The target is a type II toxin-antitoxin system VapC family toxin from Desulfocurvibacter africanus.

Target sequence: MASRLLLDTCALLWWFGNPGKLSAAARQAIEESDLLVSAVSGYEIALKINLGKLELSMDLGELLVAVKAYPGMRPLPVTMEHAAMAGALPFTHKDPFDRIIVAQAKVEGVKIVTSDAVFEEYGVGVVW

Starting nanobody, numbered sequentially: DVQLQESGGGSVQAGGSLTLSCTASGLISRILLMGWYRQAPGKERELIATITAEGDIIYKDSVQGRFIITRDNTGDNTKSTVTLQMNRLKPEDTAVYYCNTKLPGLGRRTWGQGTRVTVSS

Backbone model:
Amino acid sequence: MASRLLLDTCALLWWFGNPGKLSAAARQAIEESDLLVSAVSGYEIALKINLGKLELSMDLGELLVAVKAYPGMRPLPVTMEHAAMAGALPFTHKDPFDRIIVAQAKVEGVKIVTSDAVFEEYGVGVVW
Amino acid sequence: DVQLQESGGGSVQAGGSLTLSCTASGLISRILLMGWYRQAPGKERELIATITAEGDIIYKDSVQGRFIITRDNTGDNTKSTVTLQMNRLKPEDTAVYYCNTKLPGLGRRTWGQGTRVTVSS
């Protein structure tokens, strides 16, 4: 039974655009696991493009359908439970996108593929 | 890894139709995205149509309803062919059209040599 992993936004973008930025362990984990991509990553990407803070190497619409089509990868909606958990997290971290991703990982019982070790402070497993 | 063979294209008057074809061979079981971008003189290459391994389709807004991308899912696992039917062509559709594929885990696409489409008014 393949384990499930949640990709943070950077890991998602690197996998489709610049996989050399991922560690060897992260790349292997992505290839061997079922993958979840938070809907909040879609919001974060679109927002940062709109603000001029991010350029994609592919069309955003293409990225969204690629997530849907990639074998073993699927979008993870933000549920009321995810949102409530995110709001209740200790205020050691202010980024609302990261708080939602952490909350989803806790609710879904999965590790996060991320280079940011701060996620471990919330008691979620990290793959890097 | 993947080799692309393009066909179709040419010149047509406004209102006309053309069909582009692109056949991928090689490591086709890993293809995630396949479709066309185009590049008009002095402009950047832009998405026209993409079809995914699951059959989802994205079109550039300006071609929606005029262009139709289809994929031939034959039992021949050695080749994958996509077709772009371009209807009601306009002079602004004049460009070089590039077939392309995207595999997961690679940072860049595989591009065809390009097919010129010229639409005269």
């Amino acid at each position: 039974m393949a384990s499930r992993l949640l990709l943070d936004t950077c890991a998602l973008l690197w996998w489709f655009g610049n996989p050399g930025k991922l560690s060897a362990a992260a790349r292997q984990a992505i290839e061997e696991s079922d993958l979840l991509v938070s809907a909040v990553s879609g919001y974060e990407i679109a927002l940062k493009i709109n603000l001029g803070k991010l350029e994609l190497s592919m069309d955003l619409g293409e990225l969204l359908v690629a997530v849907k089509a990639y074998p073993g990868m699927r979008p993870l909606p933000v549920t009321m439970e995810h949102a409530a958990m995110a709001g209740a997290l200790p205020f050691t971290h202010k980024d609302p996108f990261d708080r939602i991703i952490v909350a989803q990982a806790k609710v879904e019982g999965v590790k996060i593929v991320t280079s940011d070790a701060v996620f471990e402070e919330y008691g979620v497993g990290v793959v890097w | 890894d993947v080799q692309l063979q393009e066909s179709g294209g040419g010149s047509v008057q406004a209102g006309g139709s053309l069909t582009l074809s692109c056949t991928a061979s090689g490591l086709i079981s890993r293809i995630l995205l396949m479709g066309w971008y185009r590049q008009a003189p002095g402009k950047e290459r832009e998405l026209i149509a993409t079809i995914t391994a699951e059959g989802d389709i994205i079109y550039k807004d300006s071609v929606q309803g005029r262009f139709i991308i289809t994929r031939d899912n034959t039992g021949d696992n050695t080749k994958s062919t996509v077709t772009l039917q371009m209807n009601r062509l306009k002079p602004e559709d004049t460009a070089v059209y590039y077939c392309n594929t995207k595999l997961p885990g690679l940072g860049r696409r595989t591009w065809g040599q390009g097919t010129r489409v010229t639409v005269s008014s």

All structures and binding effects described here are computed, not measured.

## Step 1: L106 and R108

Problem: In the binder's CDR3, L106 grazes target F16 and P19, while R108 has no lasting contact. What do L106->V and R108->S do?

Solution: The modelled interface improves, and this design becomes the template for further replacements. Contacts are essentially unchanged, so they do not explain the gain.

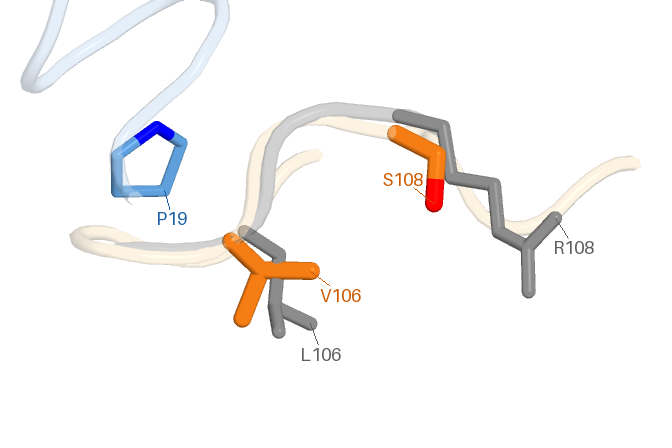
L106->V and R108->S near target P19, with old side chains gray, new ones orange and target residues blue. The close-ups each come from a single predicted structure, whose polar contacts are dashed; the discussion ignores those that don't recur across predictions.

## Step 2: L32 and L33

Problem: In CDR1, L32 rests against target F16, A66, A69 and Y70, and L33 against E62 and A66. How do L32->Y and L33->F fare?

Solution: They are expected to reduce affinity greatly and are dropped. Y32 hydrogen-bonds to the backbone of target A69 and Y70 and reaches P71 but loses F16; F33 adds target M58. The rings may be too bulky against this helix.

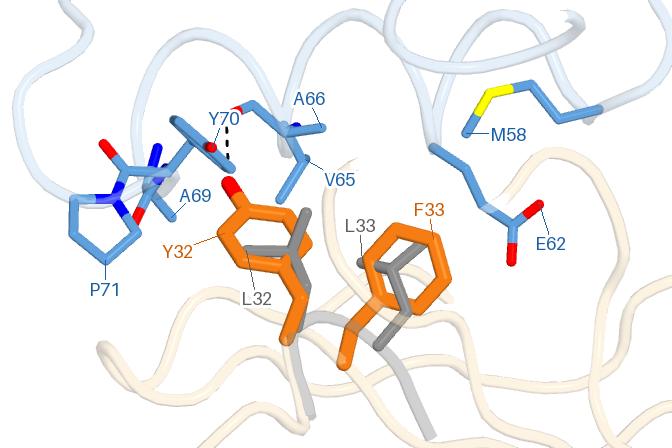
L32->Y and L33->F with target M58, E62, A66, A69, Y70 and P71.

## Step 3: E54 and K102

Problem: CDR2's E54 touches target A69, and CDR3's K102 hydrogen-bonds to target F16's backbone. What follows from E54->G and K102->L?

Solution: The pair is expected to enhance affinity and joins the template. G54 makes no stable contact and binder T52 leaves target V65, but L102 packs against target F16. Binder P104 gains target W15 and F16, and binder R30 forms a salt bridge with target E31. Added nonpolar packing may help, though neither replacement is tested alone.

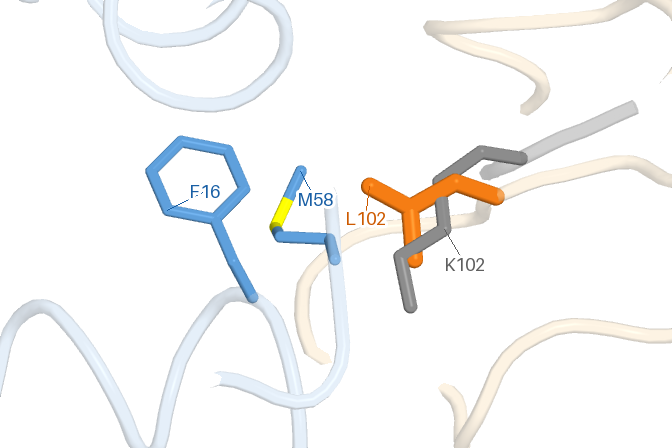
K102->L with target F16 and M58.

## Step 4: T52 and I58

Problem: In CDR2, T52 contacts target A69, and I58 contacts target G61 and V65. What is the effect of T52->S and I58->L?

Solution: The modelled interface improves, and both are carried forward. S52 only brushes A69, L58 keeps both partners, and binder D56 gains packing with target K68. Binder T50 loses its hydrogen bond to target E62, and L102 its packing with target F16. This mixed exchange leaves the cause unclear.

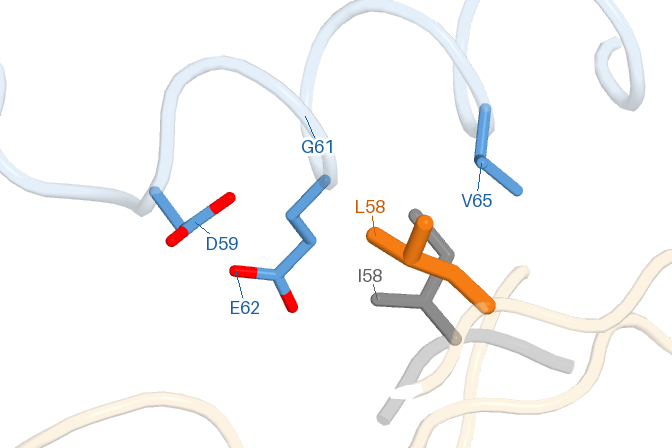
I58->L with target D59, G61, E62 and V65.

## Step 5: L33 and L58

Problem: Binder L33 meets target E62 and A66, while L58 meets G61 and V65 on the same helix. What happens with L33->W and L58->Y?

Solution: The modelled interface deteriorates sharply, so the template stands. No reliable binding arrangement emerges; the large rings plausibly crowd the helix.

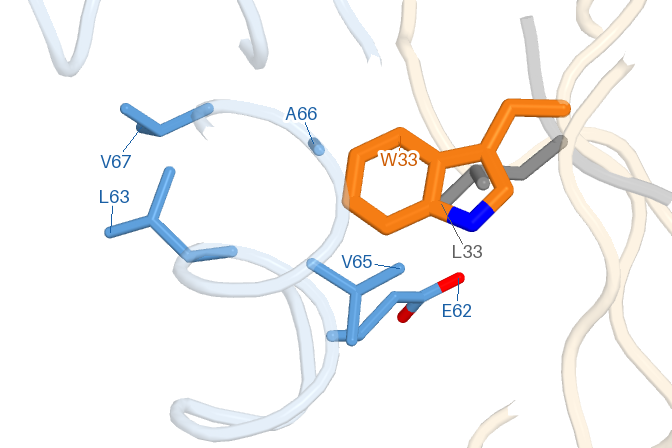
L33->W overlaid on the earlier pose, with target E62, V65 and A66.

## Step 6: G105 and V106

Problem: In CDR3, G105 shares a backbone-to-backbone hydrogen bond with target W15, and V106 grazes target P19. How do G105->V and V106->L compare?

Solution: They are expected to reduce affinity and are set aside. V105 only brushes target W15 and E31, and L106 has no regular partner. The backbone bond and binder R30's salt bridge disappear, suggesting that the loop needs glycine's small size or flexibility.

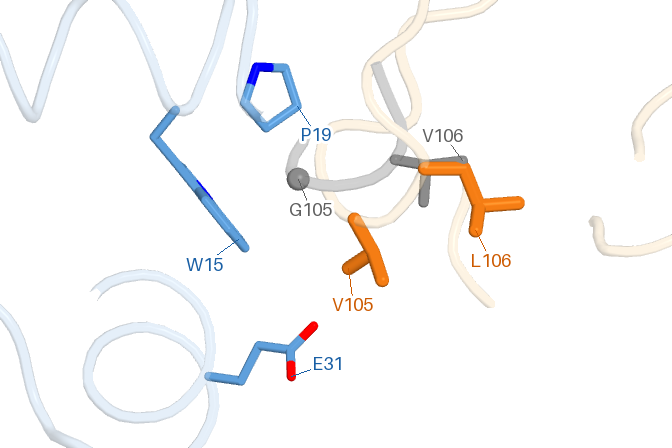
G105->V and V106->L with target W15, P19 and E31.

## Step 7: P104 and V106

Problem: CDR3's P104 nestles against target W15, F16 and Y70, while V106 skims target P19. What do P104->I and V106->L change?

Solution: The modelled interface deteriorates, and neither is kept. I104 retains only Y70, L106 still skims P19, and binder G105 loses its bond to W15. Proline's rigid ring probably shapes the loop for these aromatic residues.

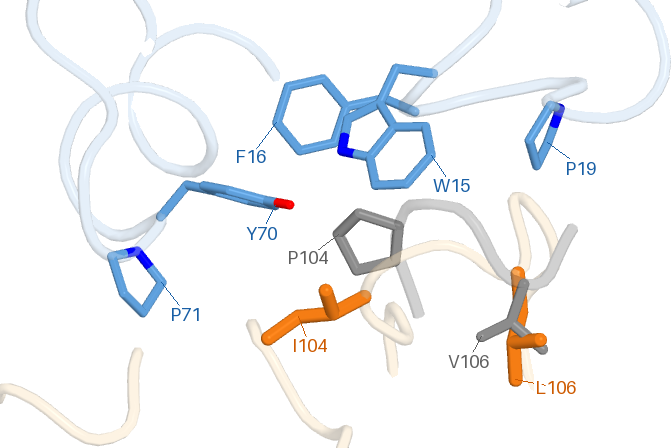
P104->I and V106->L with target W15, F16, P19 and Y70.

## Step 8: G105 and V106

Problem: Binder G105 bonds to target W15's backbone, and V106 lightly touches target P19. What about G105->M with V106->F?

Solution: This combination is expected to reduce affinity, leaving the template unchanged. M105 lies against target W15 and E31, F106 finds no stable contact, and binder S108 bonds to target F16's backbone. These gains apparently cannot replace glycine's backbone bond.

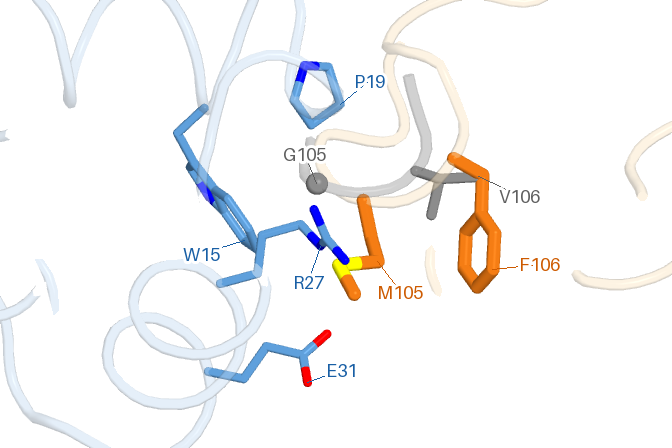
G105->M and V106->F with target W15, P19, R27 and E31.

## Step 9: L32 and L33

Problem: Binder L32 covers target A66, A69 and Y70, and L33 covers E62 and A66. What results from L32->Y and L33->Q?

Solution: The modelled interface deteriorates severely, and both leucines stay. The variant cannot be placed confidently, so contacts offer no explanation. Extra bulk and polarity may suit this largely nonpolar patch poorly.

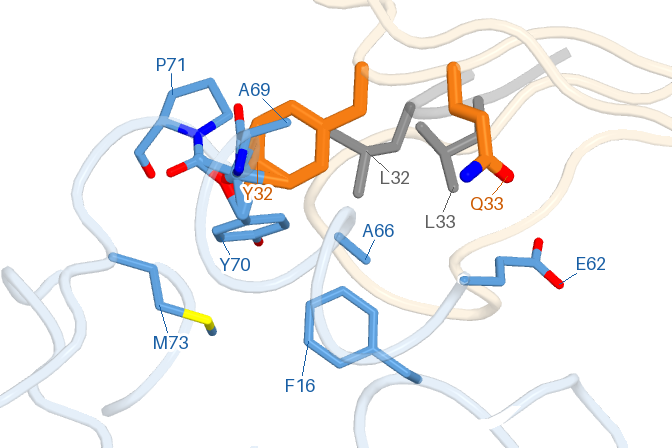
L32->Y and L33->Q with target E62, A66, A69 and Y70.

## Step 10: R30 and R109

Problem: CDR1's R30 and CDR3's R109 form salt bridges with target E31 and E62, respectively. How do R30->N and R109->N fare?

Solution: They are expected to reduce affinity substantially and are discarded. No dependable pose is found. Short, neutral asparagine cannot form either bridge, a likely cause, although the two losses are not separated.

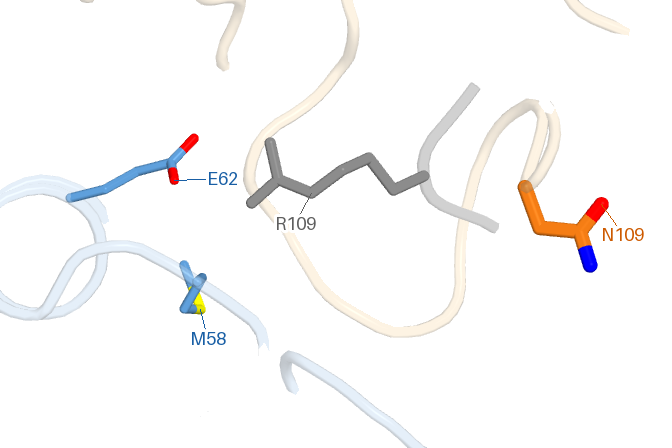
R109->N overlaid on the earlier pose, with target M58 and E62.

## Step 11: L33 and L58

Problem: Binder L33 touches target E62 and A66, and L58 touches target G61 and V65. What follows from L33->Q and L58->I?

Solution: The modelled interface deteriorates markedly; the template stays. Q33 bonds to E62's backbone but gives up leucine's packing, while I58 keeps its partners and adds E62. Since earlier templates tolerate I58, glutamine is the likelier cause.

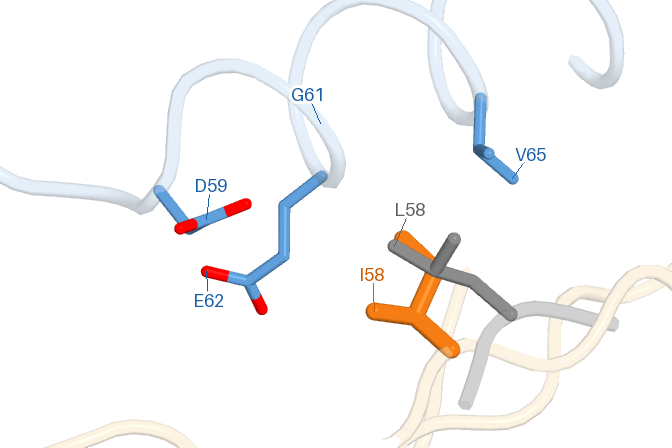
L58->I with target D59, G61, E62 and V65.

## Step 12: L33 and G107

Problem: Binder L33 sits against target E62 and A66, and CDR3's G107 grazes target P19. What do L33->I and G107->N do?

Solution: Together they are expected to reduce affinity, so neither is adopted. I33 trades target E62 for V65, and N107 still grazes P19. Isoleucine's different branching may fit less well, though losing glycine could also matter.

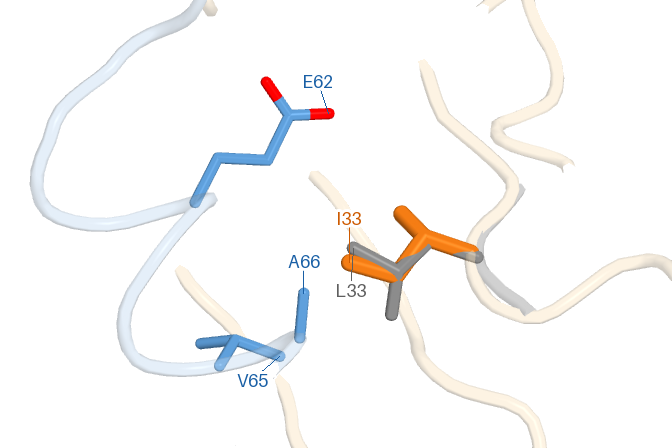
L33->I with target E62, V65 and A66.

## Step 13: L33 and G107

Problem: With binder L33 again on target E62 and A66, and G107 near target P19, what if L33->Y accompanies G107->N?

Solution: The modelled interface deteriorates steeply, and the pair is rejected. Y33 keeps both partners and hydrogen-bonds to E62, but framework Y37 loses its bond to target D59's backbone. Step 12 shares N107, so tyrosine fares worse than isoleucine, perhaps because its bulk disturbs neighbouring contacts.

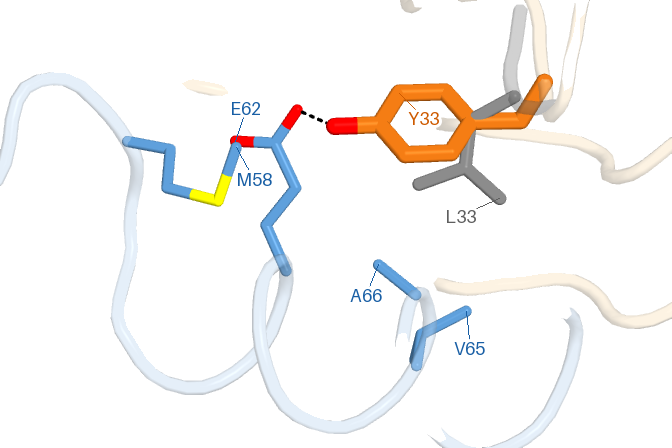
L33->Y with target M58, E62, V65 and A66.

## Step 14: L32 and G105

Problem: Binder L32 contacts target A66, A69 and Y70, and G105 bonds to target W15. What is the effect of L32->S and G105->R?

Solution: They are expected to reduce affinity and are not retained. The binder shifts, and S32 has no lasting contact. R105 packs against W15 and forms a salt bridge with target E31, while binder R30 loses its own. Exchanging bridges seemingly cannot offset the lost leucine packing and backbone bond.

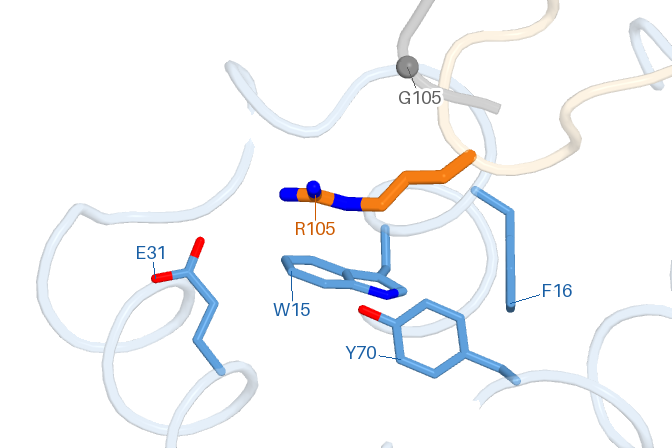
G105->R with target W15, F16, E31 and Y70, the old binder overlaid on the new pose.

## Step 15: P104 and V106

Problem: Binder P104 meets target W15, F16 and Y70, and V106 brushes target P19. How do P104->F and V106->L compare?

Solution: The modelled interface deteriorates, so the template holds. F104 contacts target Y70 and P71, and L106 reaches target R27, but binder G105's backbone bond and R30's salt bridge vanish. As in step 7, removing proline may reshape the loop.

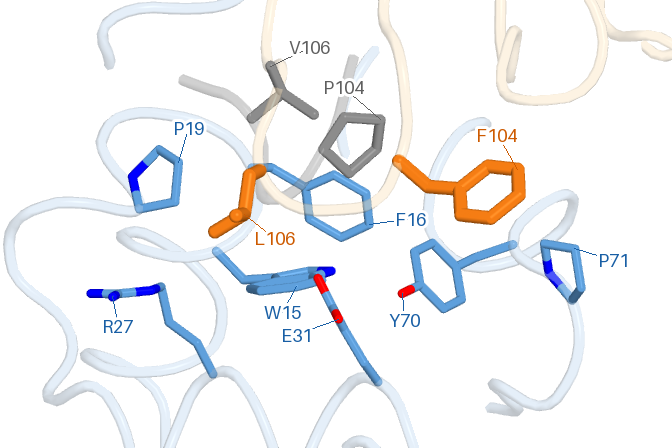
P104->F and V106->L with target W15, F16, R27, Y70 and P71.

## Step 16: L33 and P104

Problem: Binder L33 rests on target E62 and A66, and P104 on target W15, F16 and Y70. What happens with L33->T and P104->S?

Solution: These replacements are expected to reduce affinity and are left out. T33 keeps both partners and hydrogen-bonds to E62, whereas S104 holds only Y70. Binder G105's bond and R30's bridge are lost, again suggesting a role for proline, though T33 may contribute.

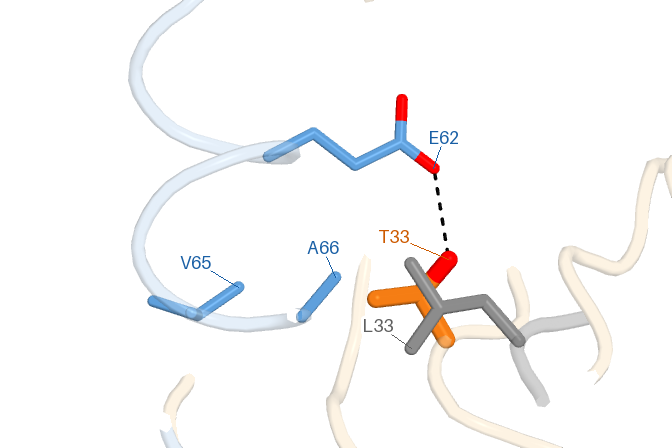
L33->T with target E62, V65 and A66.

## Step 17: V106 and R109

Problem: In CDR3, V106 skims target P19, and R109 pairs with target E62. What do V106->T and R109->K do?

Solution: Predicted affinity is about the same, and the template is kept. T106 still skims P19 and K109 preserves the salt bridge, suggesting that either positive side chain serves.

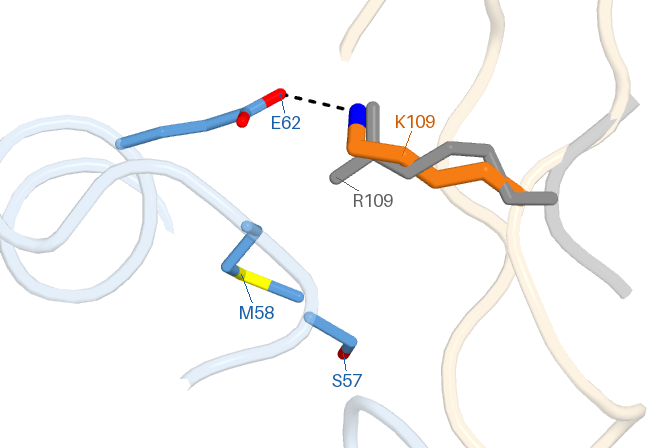
R109->K with target S57, M58 and E62.

## What the predictions favor

The best design comes from step 4 and carries T52->S, E54->G, I58->L, K102->L, L106->V and R108->S. Together they are expected to enhance affinity greatly over the start, and the interface is modelled with confidence.

Final sequence: DVQLQESGGGSVQAGGSLTLSCTASGLISRILLMGWYRQAPGKERELIATISAGGDILYKDSVQGRFIITRDNTGDNTKSTVTLQMNRLKPEDTAVYYCNTLLPGVGSRTWGQGTRVTVSS

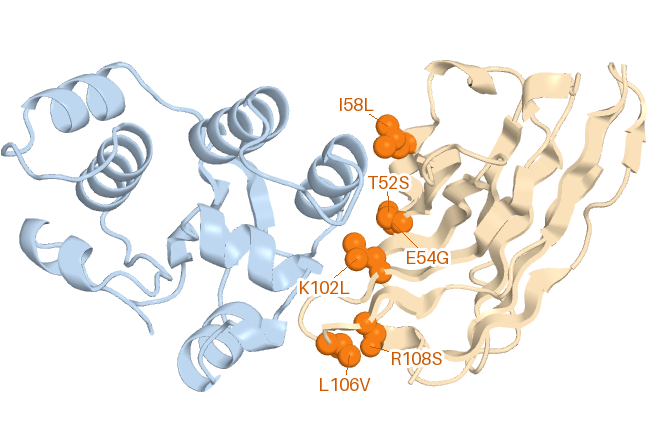
The final complex, with the target pale blue, the binder pale orange and side chains that differ from the start as orange spheres.

Along the target surface from G61 to Y70, the predictions favor medium-sized nonpolar side chains: leucines at binder positions 32, 33 and 58. Against target W15, F16 and Y70, they favor binder P104 for packing, followed by G105 for its backbone bond.

Polar contacts surround this packing. Binder R30 pairs with target E31, binder D56 with target K68, and arginine or lysine at binder 109 with target E62. Framework Y37 and L47 engage target D59 and E62, although they, like D56, are never varied.

The predictions disfavor designs with aromatic or polar residues at binder 32 and 33, isoleucine at 33, replacements of P104 or G105, or loss of both positive charges at 30 and 109. Because replacements come in pairs, these individual preferences remain inferences.